# Tuning a minibinder against the N-terminal surface of SdhE

The surface covered by this binder lay near the N-terminus of the FAD assembly factor SdhE from a Gammaproteobacteria bacterium. It comprised a helical stretch bearing arginines, a tryptophan and a glutamine, the arginine-rich loop that followed, and an aspartate from another helix.

Target sequence: MERRLRWQCRRGLLELDLLLLRFVDEQYFTLDADNQQVFQALLKLPDQTLLSWVQGQEIPADEFKNIIINITQ

Starting minibinder, 93 residues: SARTERDFAEMVEVPEEFAERFKERLRSGAPGVTVETAARRIIAQFREMAEEVLRDLGIRDYRIEAERDGSTVRLKVIADGRVLASVEIDLLQ

Backbone model:
């Protein structure tokens, strides 16, 4: 499970990959199940959507606002 | 057995998921994305994933074949004369 999760974080975009992999390393396994599912759903979204959210170009959808804040800190 | 079968299934499924995101970027005309750059990223990801799986299974004598032919990427893991994982991805379909 952890190996598949880390593979799904590698999008080929350096900034995004580093943020997602750091979040997995530092926070993901301390989350409750509901928030882990939010992160897993986030990883299914298009790369440009994620990039625009982490760069502050667009406001994240409500469901993802808290997880994006935590990823970008 | 069942763990081994799951590991090889992931070697096919994850690269297909990864490739689907590149197809989306290719179709939308995203800057800096070409068939060549997408194929290189997919091949690099597959090699890294396959080596992690093979290491975890203790398989030391193997070959990873990864090549591009036009818009098609072909990926295989071979050990003991057997194909353990095989995937073919057409980046324009």
């Amino acid at each position: 499970m952890e190996r598949r999760l880390r593979w799904q974080c590698r999008r080929g975009l350096l900034e995004l990959d580093l943020l997602l992999l750091r979040f997995v390393d530092e926070q993901y396994f301390t989350l409750d199940a509901d928030n882990q599912q939010v992160f897993q759903a986030l990883l299914k979204l298009p790369d440009q959507t994620l990039l625009s959210w982490v760069q502050g170009q667009e406001i994240p959808a409500d469901e993802f606002k808290n997880i994006i804040i935590n990823i970008t800190q | 057995s069942a763990r081994t079968e799951r590991d090889f299934a992931e070697m096919v499924e994850v690269p297909e998921e990864f490739a689907e995101r590149f197809k989306e970027r290719l179709r939308s005309g995203a800057p800096g994305v070409t068939v060549e750059t997408a194929a290189r990223r997919i091949i690099a990801q597959f090699r890294e994933m396959a080596e992690e799986v093979l290491r975890d299974l203790g398989i030391r004598d193997y070959r990873i074949e990864a090549e591009r032919d036009g818009s098609t990427v072909r990926l295989k893991v071979i050990a003991d004369g057997r194909v353990l994982a095989s995937v073919e991805i057409d980046l324009l379909q």

A script chose the mutations and made each one in the best design so far, here called the template. All structures and changes in binding came from a computer model's assessment of predicted interfaces, and none was measured.

## 1. Glu13Gln

Glu13Gln, in the binder's first helix, left predicted binding about the same. It removed a negative charge while preserving the size of the side chain. Neither the starting design nor the mutant could be placed reliably on SdhE, so there were no trustworthy contacts to compare. The starting design remained the template.

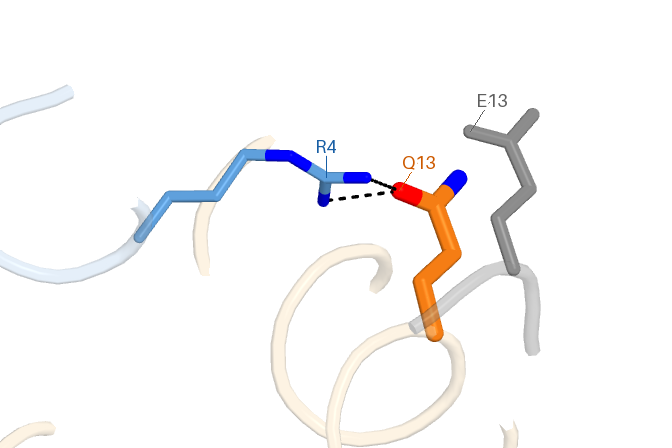
Glu13Gln near target Arg4, with the old side chain in gray, the new one in orange and the target residue in blue. Only one of the repeated predictions is pictured each time, with dashes for its possible hydrogen bonds; only those that persist from model to model count as bonds in the text.

## 2. Val53Lys

The Val53Lys mutant was a poorer predicted binder and was dropped. A small hydrophobic residue in the second helix had become a long, positively charged one. That may have been a poor match for an arginine-rich surface, but the binding mode was uncertain both before and after, so repulsion was only a guess.

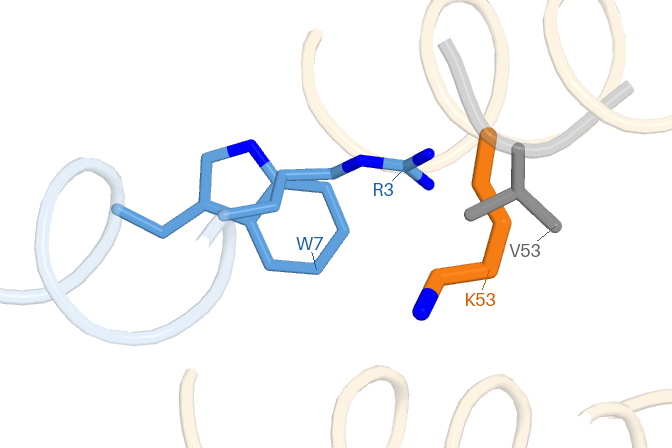
Val53Lys shown with target Arg3 and Trp7.

## 3. Arg41Tyr

Arg41Tyr made no real difference to the predicted stability of the complex and was not kept. Trading a positive charge in the second helix for an aromatic ring might seem suited to a basic target, yet the model still found no convincing placement for the binder.

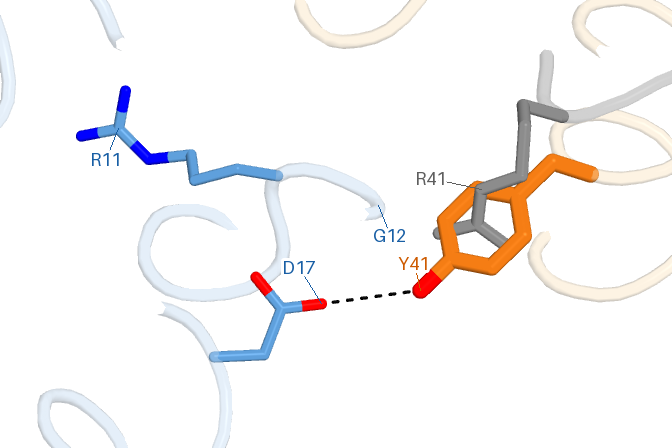
Arg41Tyr alongside target Arg11, Gly12 and Asp17.

## 4. Gln45Phe

Gln45Phe was predicted to stabilize the complex greatly, and this mutant became the template. For the first time the binder took up a well-defined position, with the new ring on its second helix resting against target Trp7 and Arg10.

Glutamine is flexible and polar, and burying it costs hydrogen bonds to water. Phenylalanine offers a flat, nonpolar face that can lie against both an indole ring and an arginine side chain. That match probably gave the binder an anchor around which its other contacts could form.

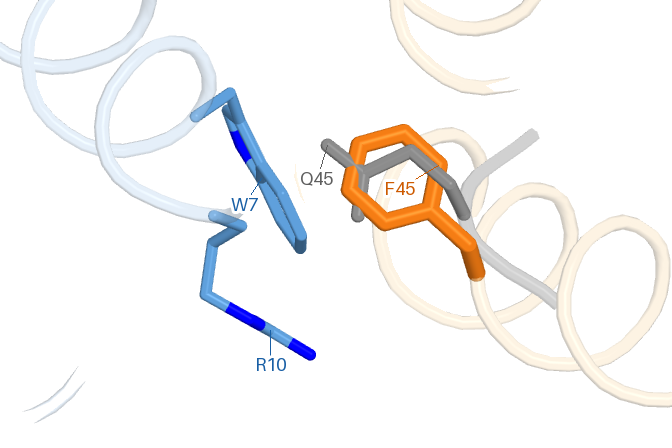
Gln45Phe with target Trp7 and Arg10.

## 5. Glu52Ser

With Glu52Ser, predicted binding was essentially unchanged, and the template stayed as it was. Glu52, in the binder's second helix, had touched target Arg3 and Trp7 and formed a hydrogen bond to the tryptophan. Serine still touched Trp7 but lost the rest. The hydrogen bond apparently added little, as often happens when water can satisfy the same groups.

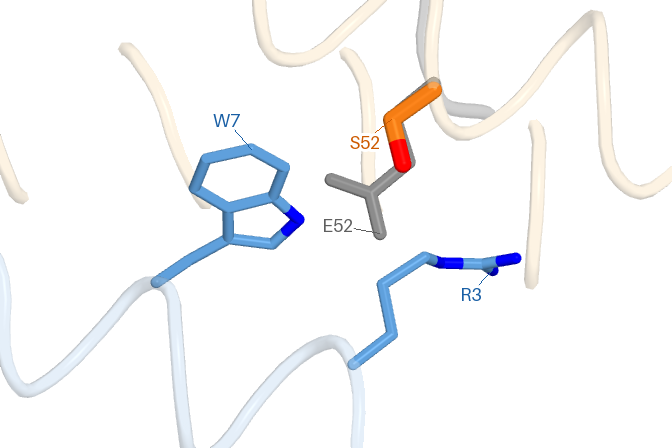
Glu52Ser beside target Arg3 and Trp7.

## 6. Asp7Glu

Asp7Glu was predicted to destabilize the complex and was discarded. Both acids formed a salt bridge from the first helix to target Arg3, so the differences lay elsewhere. The bridges from binder Glu10 to target Arg3 and from binder Glu17 to target Arg4 disappeared.

In exchange, binder Met11 met target Trp7, and hydrogen bonds appeared from the backbone of binder Glu10 to target Arg4 and from binder Arg25 to the backbone of target Gly12. One extra methylene seemed to have rearranged the charged network unfavorably.

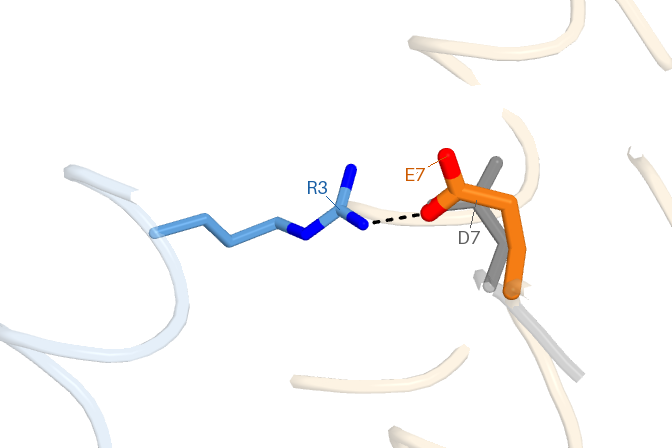
Asp7Glu and target Arg3.

## 7. Val53Glu

Val53Glu gave a poorer predicted binder, so valine was retained. The valine had rested against target Arg3, whereas glutamate formed a salt bridge with it and also touched target Trp7. Meanwhile, binder Glu10 lost its own bridge to Arg3.

The new acid may simply have competed for an arginine that already had partners. Since lysine had also fared worse here, albeit in the earlier template, the position plausibly preferred an uncharged, hydrophobic side chain.

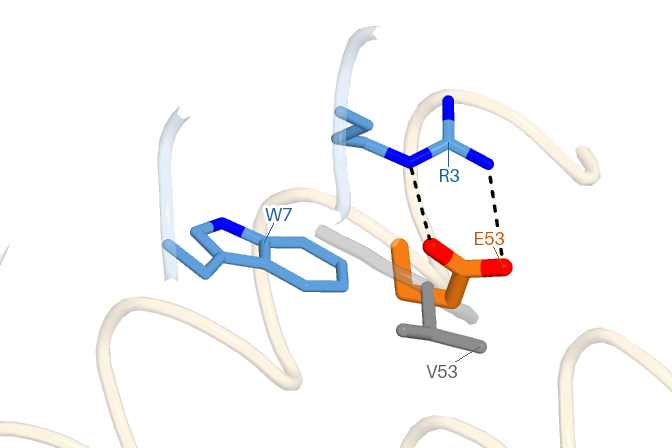
Val53Glu with target Arg3 and Trp7.

## 8. Arg21Phe

The Arg21Phe mutant was a far poorer predicted binder and was rejected. In the template, Arg21 reached from the first helix to form a salt bridge with target Asp47, and it lay against target Arg11 despite their like charges. With phenylalanine there, the binder no longer had a dependable position.

An aromatic ring could in principle have stacked on that target arginine, but it could not pair with the aspartate. The charge pairing, perhaps together with arginine's reach, seemed to outweigh any local repulsion.

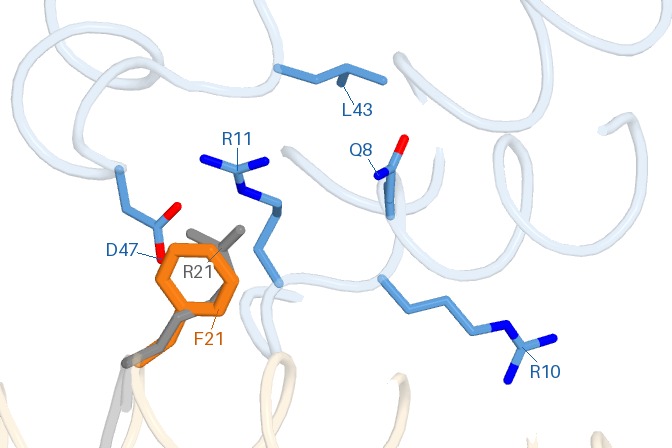
Arg21Phe among target Gln8, Arg10, Arg11, Leu43 and Asp47.

## 9. Glu10Tyr

Glu10Tyr destabilized the modelled complex and was not carried forward. Glu10, in the binder's first helix, had paired with target Arg3 while lying along target Arg4. Tyrosine kept only the Arg4 contact.

Elsewhere, binder Arg21 gained a hydrogen bond to the backbone of target Leu43 but stopped resting on target Arg11, and binder Val53 lost touch with target Arg3. The added aromatic surface apparently did not make up for the missing charge and these shifts.

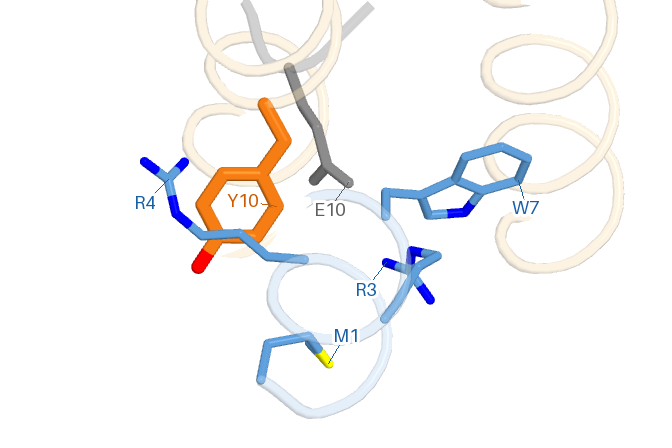
Glu10Tyr shown with target Met1, Arg3, Arg4 and Trp7.

## 10. Glu48Ile

Glu48Ile was predicted to destabilize the complex severely, and the template was left alone. Binder Glu48, about one helical turn from Phe45, had leaned on target Trp7 and formed a salt bridge with target Arg10. After the mutation, the model could not settle on a binding mode.

Glu48 and Phe45 engaged the same target residues and probably worked together. Isoleucine offered hydrophobic surface, but had a branched shape and nothing to balance the arginine's charge.

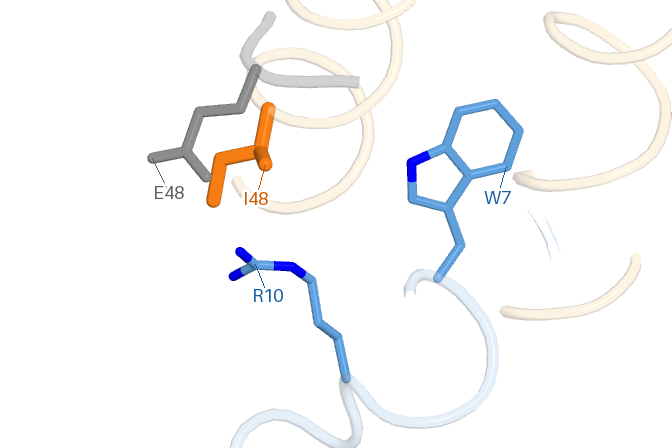
Glu48Ile next to target Trp7 and Arg10.

## 11. Arg25Ala

Arg25Ala produced a poorer predicted binder and was set aside. From the first helix, Arg25 had hydrogen-bonded to the backbone of target Arg11, touched target Leu13 and paired with target Asp47. Alanine made no lasting contact, and binder Phe18 also came away from target Arg10 and Gly12. The long arginine thus appeared to help hold this part of the helix against the target loop.

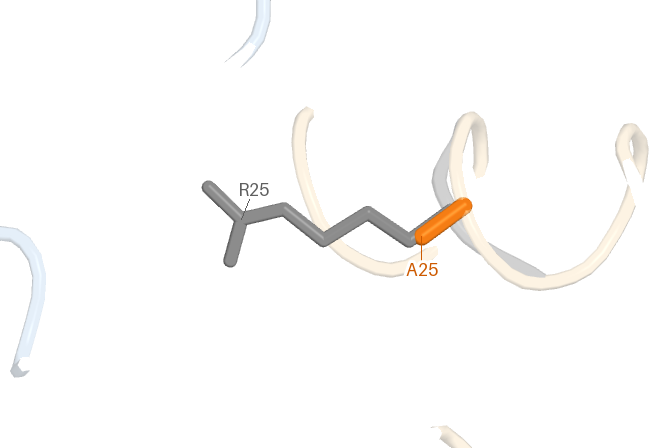
Arg25Ala with the old binder laid onto the new pose and no target residue close enough to be drawn.

## 12. Phe18Trp

Phe18Trp was about neutral for predicted binding, so phenylalanine stayed. Phe18, in the first helix, had covered target Arg10, Arg11 and Gly12. Tryptophan instead touched target Trp7 and hydrogen-bonded to the target backbone at Trp7 and Arg10.

Binder Arg25 gained packing against target Asp47, while binder Arg21 lost its bridge to that residue. Binder Phe45 gained target Gly12 but left target Trp7. The gains and losses seemed to cancel.

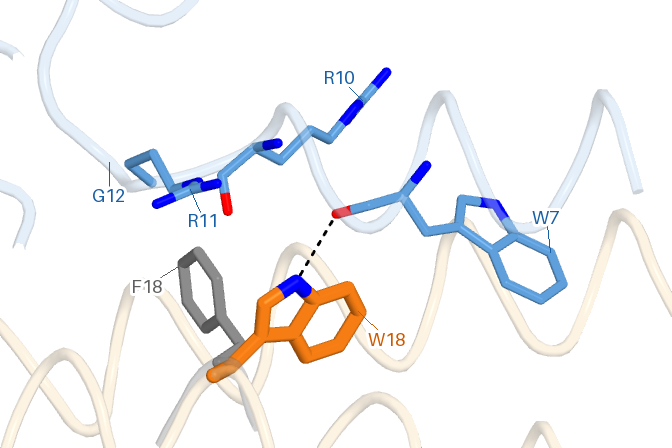
Phe18Trp with target Trp7, Arg10, Arg11 and Gly12.

## 13. Glu10Ser

Glu10Ser made the design a much poorer predicted binder and was dropped. Serine hydrogen-bonded to target Arg4, but gave up glutamate's packing against that residue and its salt bridge to target Arg3. Binder Asp56 picked up contact with target Arg3, and binder Phe18 lost target Gly12.

Both replacements at this position had removed the charge. Tyrosine had at least preserved the packing along Arg4, which may explain why serine fared worse and suggested that both length and charge mattered.

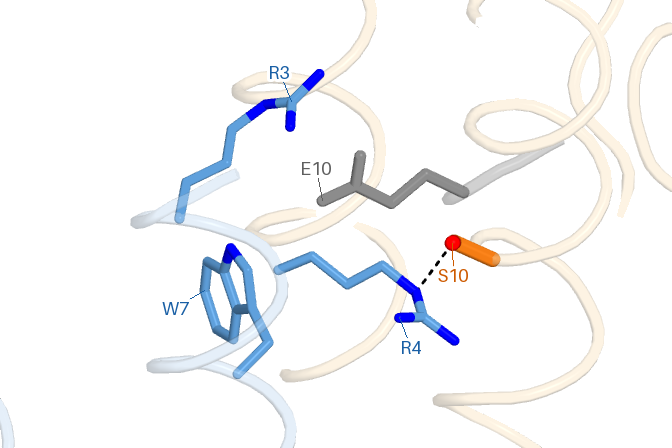
Glu10Ser near target Arg3, Arg4 and Trp7.

## 14. Phe18Leu

For Phe18Leu the model predicted a destabilized complex, and the mutation was not kept. Leucine still reached target Arg11, but no longer Arg10 or Gly12. New contacts from binder Glu10 and Val53 to target Trp7 did not compensate. Given that tryptophan had been tolerated, this position probably needed a broad aromatic face more than hydrophobicity alone.

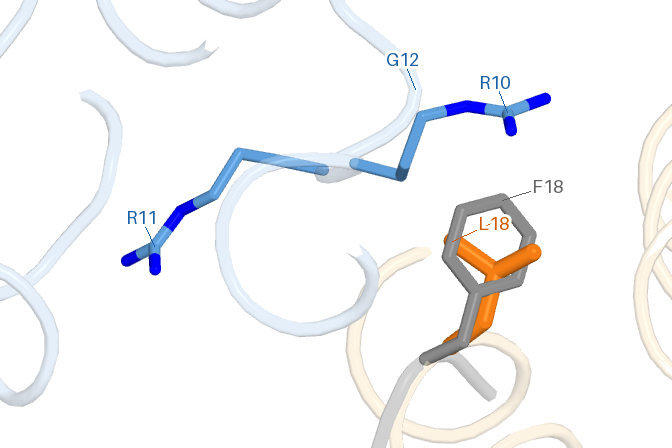
Phe18Leu beside target Arg10, Arg11 and Gly12.

## 15. Pro15Leu

The Pro15Leu mutant was a far better predicted binder and became the template, with Gln45Phe retained. Neither proline nor leucine made a persistent contact with SdhE. Along the same first helix, however, binder Glu10 gained a salt bridge to target Arg4, binder Met11 met target Trp7, and binder Phe22 reached target Gly12. Binder Glu17 lost its bridge to target Arg4, and binder Glu52 and Val53 lost packing against target Trp7 and Arg3, respectively.

Proline lacks the backbone NH needed for a helical hydrogen bond and often kinks a helix. Replacing it plausibly let the helix sit better against the target, although the contacts alone did not establish that.

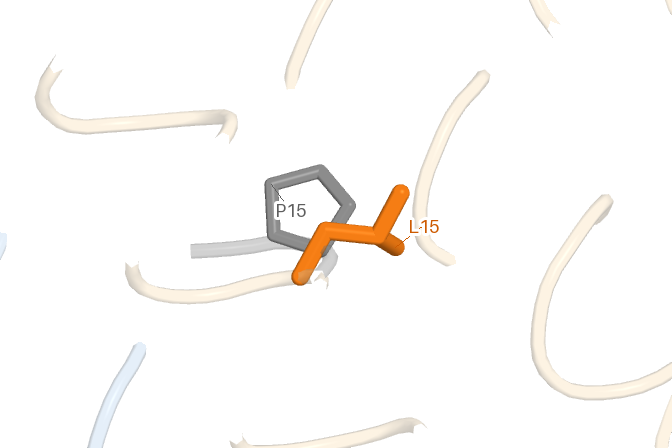
Pro15Leu, with no target residue near enough to be drawn.

## 16. Val14Phe

Val14Phe was predicted to stabilize the complex, and it joined Gln45Phe and Pro15Leu in the template. Valine, in the first helix, had already touched target Arg4 and Trp7. Phenylalanine kept both contacts and extended to target Gln8. The larger ring likely covered more of the target helix without giving up what valine had provided.

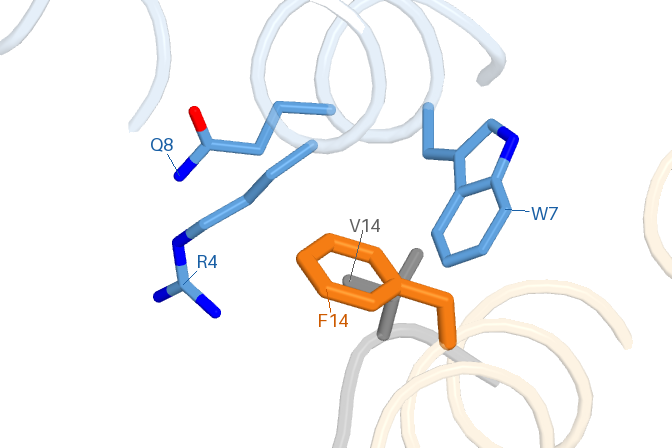
Val14Phe with target Arg4, Trp7 and Gln8.

## 17. Glu52Leu

Glu52Leu neither stabilized nor destabilized the predicted complex appreciably and was not adopted. Leucine stayed against target Arg3 but could not form glutamate's hydrogen bond to target Trp7. Together with the serine mutant, this suggested that the bond was dispensable and that the position accepted quite different side chains.

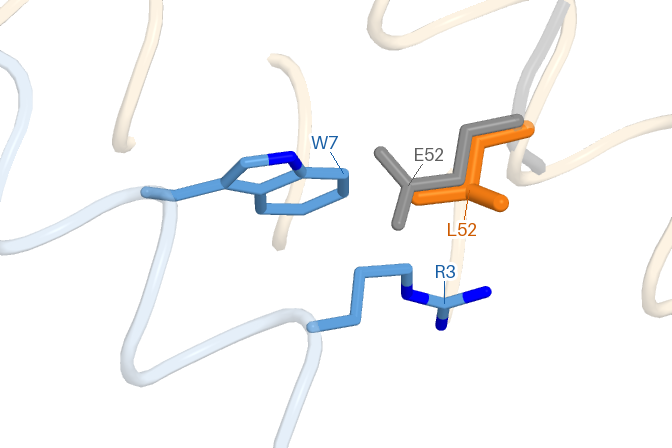
Glu52Leu alongside target Arg3 and Trp7.

## 18. Glu16Ser

After Glu16Ser, predicted binding held steady, and the template was unchanged. Neither side chain at this first-helix position engaged SdhE consistently. Unlike the proline that had once stood next to it, glutamate presumably posed no backbone problem for a mutation to relieve.

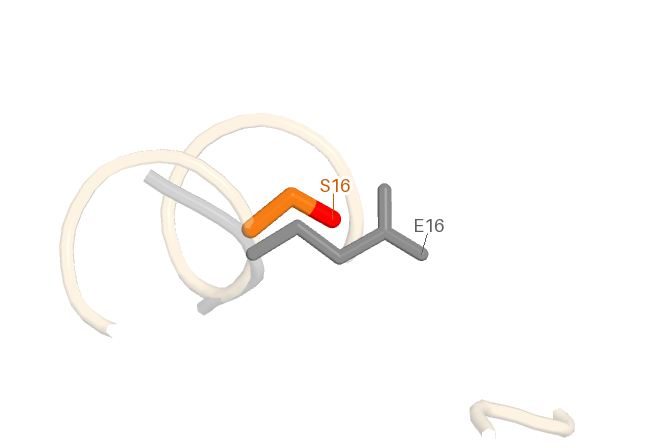
Glu16Ser, with no target residue within drawing distance.

## The final design

The best design overall was mutant 16, which carried Val14Phe, Pro15Leu and Gln45Phe. It was a far better predicted binder than the starting design, and its interface was modelled with confidence.

Final sequence: SARTERDFAEMVEFLEEFAERFKERLRSGAPGVTVETAARRIIAFFREMAEEVLRDLGIRDYRIEAERDGSTVRLKVIADGRVLASVEIDLLQ

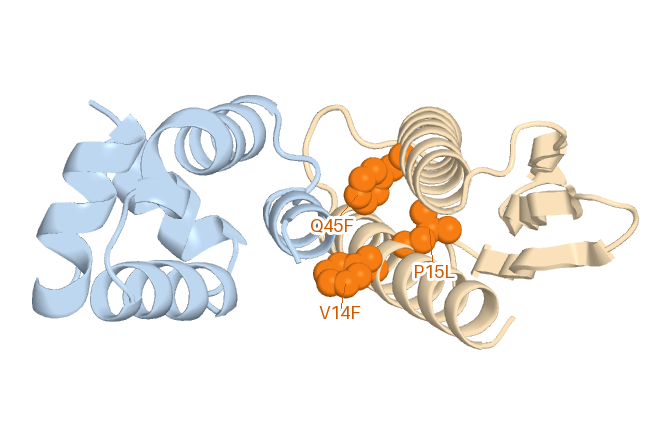
The whole final complex, with the target in pale blue, the binder in pale orange and the side chains that differ from the start as orange spheres.

## What this target wanted from a binder

The predictions favored aromatic and hydrophobic packing around target Trp7 and the following loop. On the binder, Phe45 lay against target Trp7 and Arg10, Phe14 spanned target Arg4, Trp7 and Gln8, and position 18 did best with an aromatic ring. Binder Met11, Met49 and Val53 completed the patch around the tryptophan, though the methionines were never varied.

Around that core, the predictions favored matched charges. Binder Glu48 paired with target Arg10, and binder Asp7, Glu10 and the untested Asp56 faced target Arg3 and Arg4, with aspartate preferred to glutamate at position 7. Even on this largely basic surface, arginines were favored at binder positions 21 and 25, where they reached target Asp47. Binder positions 16 and 52 tolerated the substitutions tried.

The predictions argued against a proline at binder position 15, a charge at 53, and leucine in place of the ring at 18. They also disfavored trading the charged residues at 10, 21, 25 or 48 for neutral ones, even where the replacement offered more hydrophobic surface.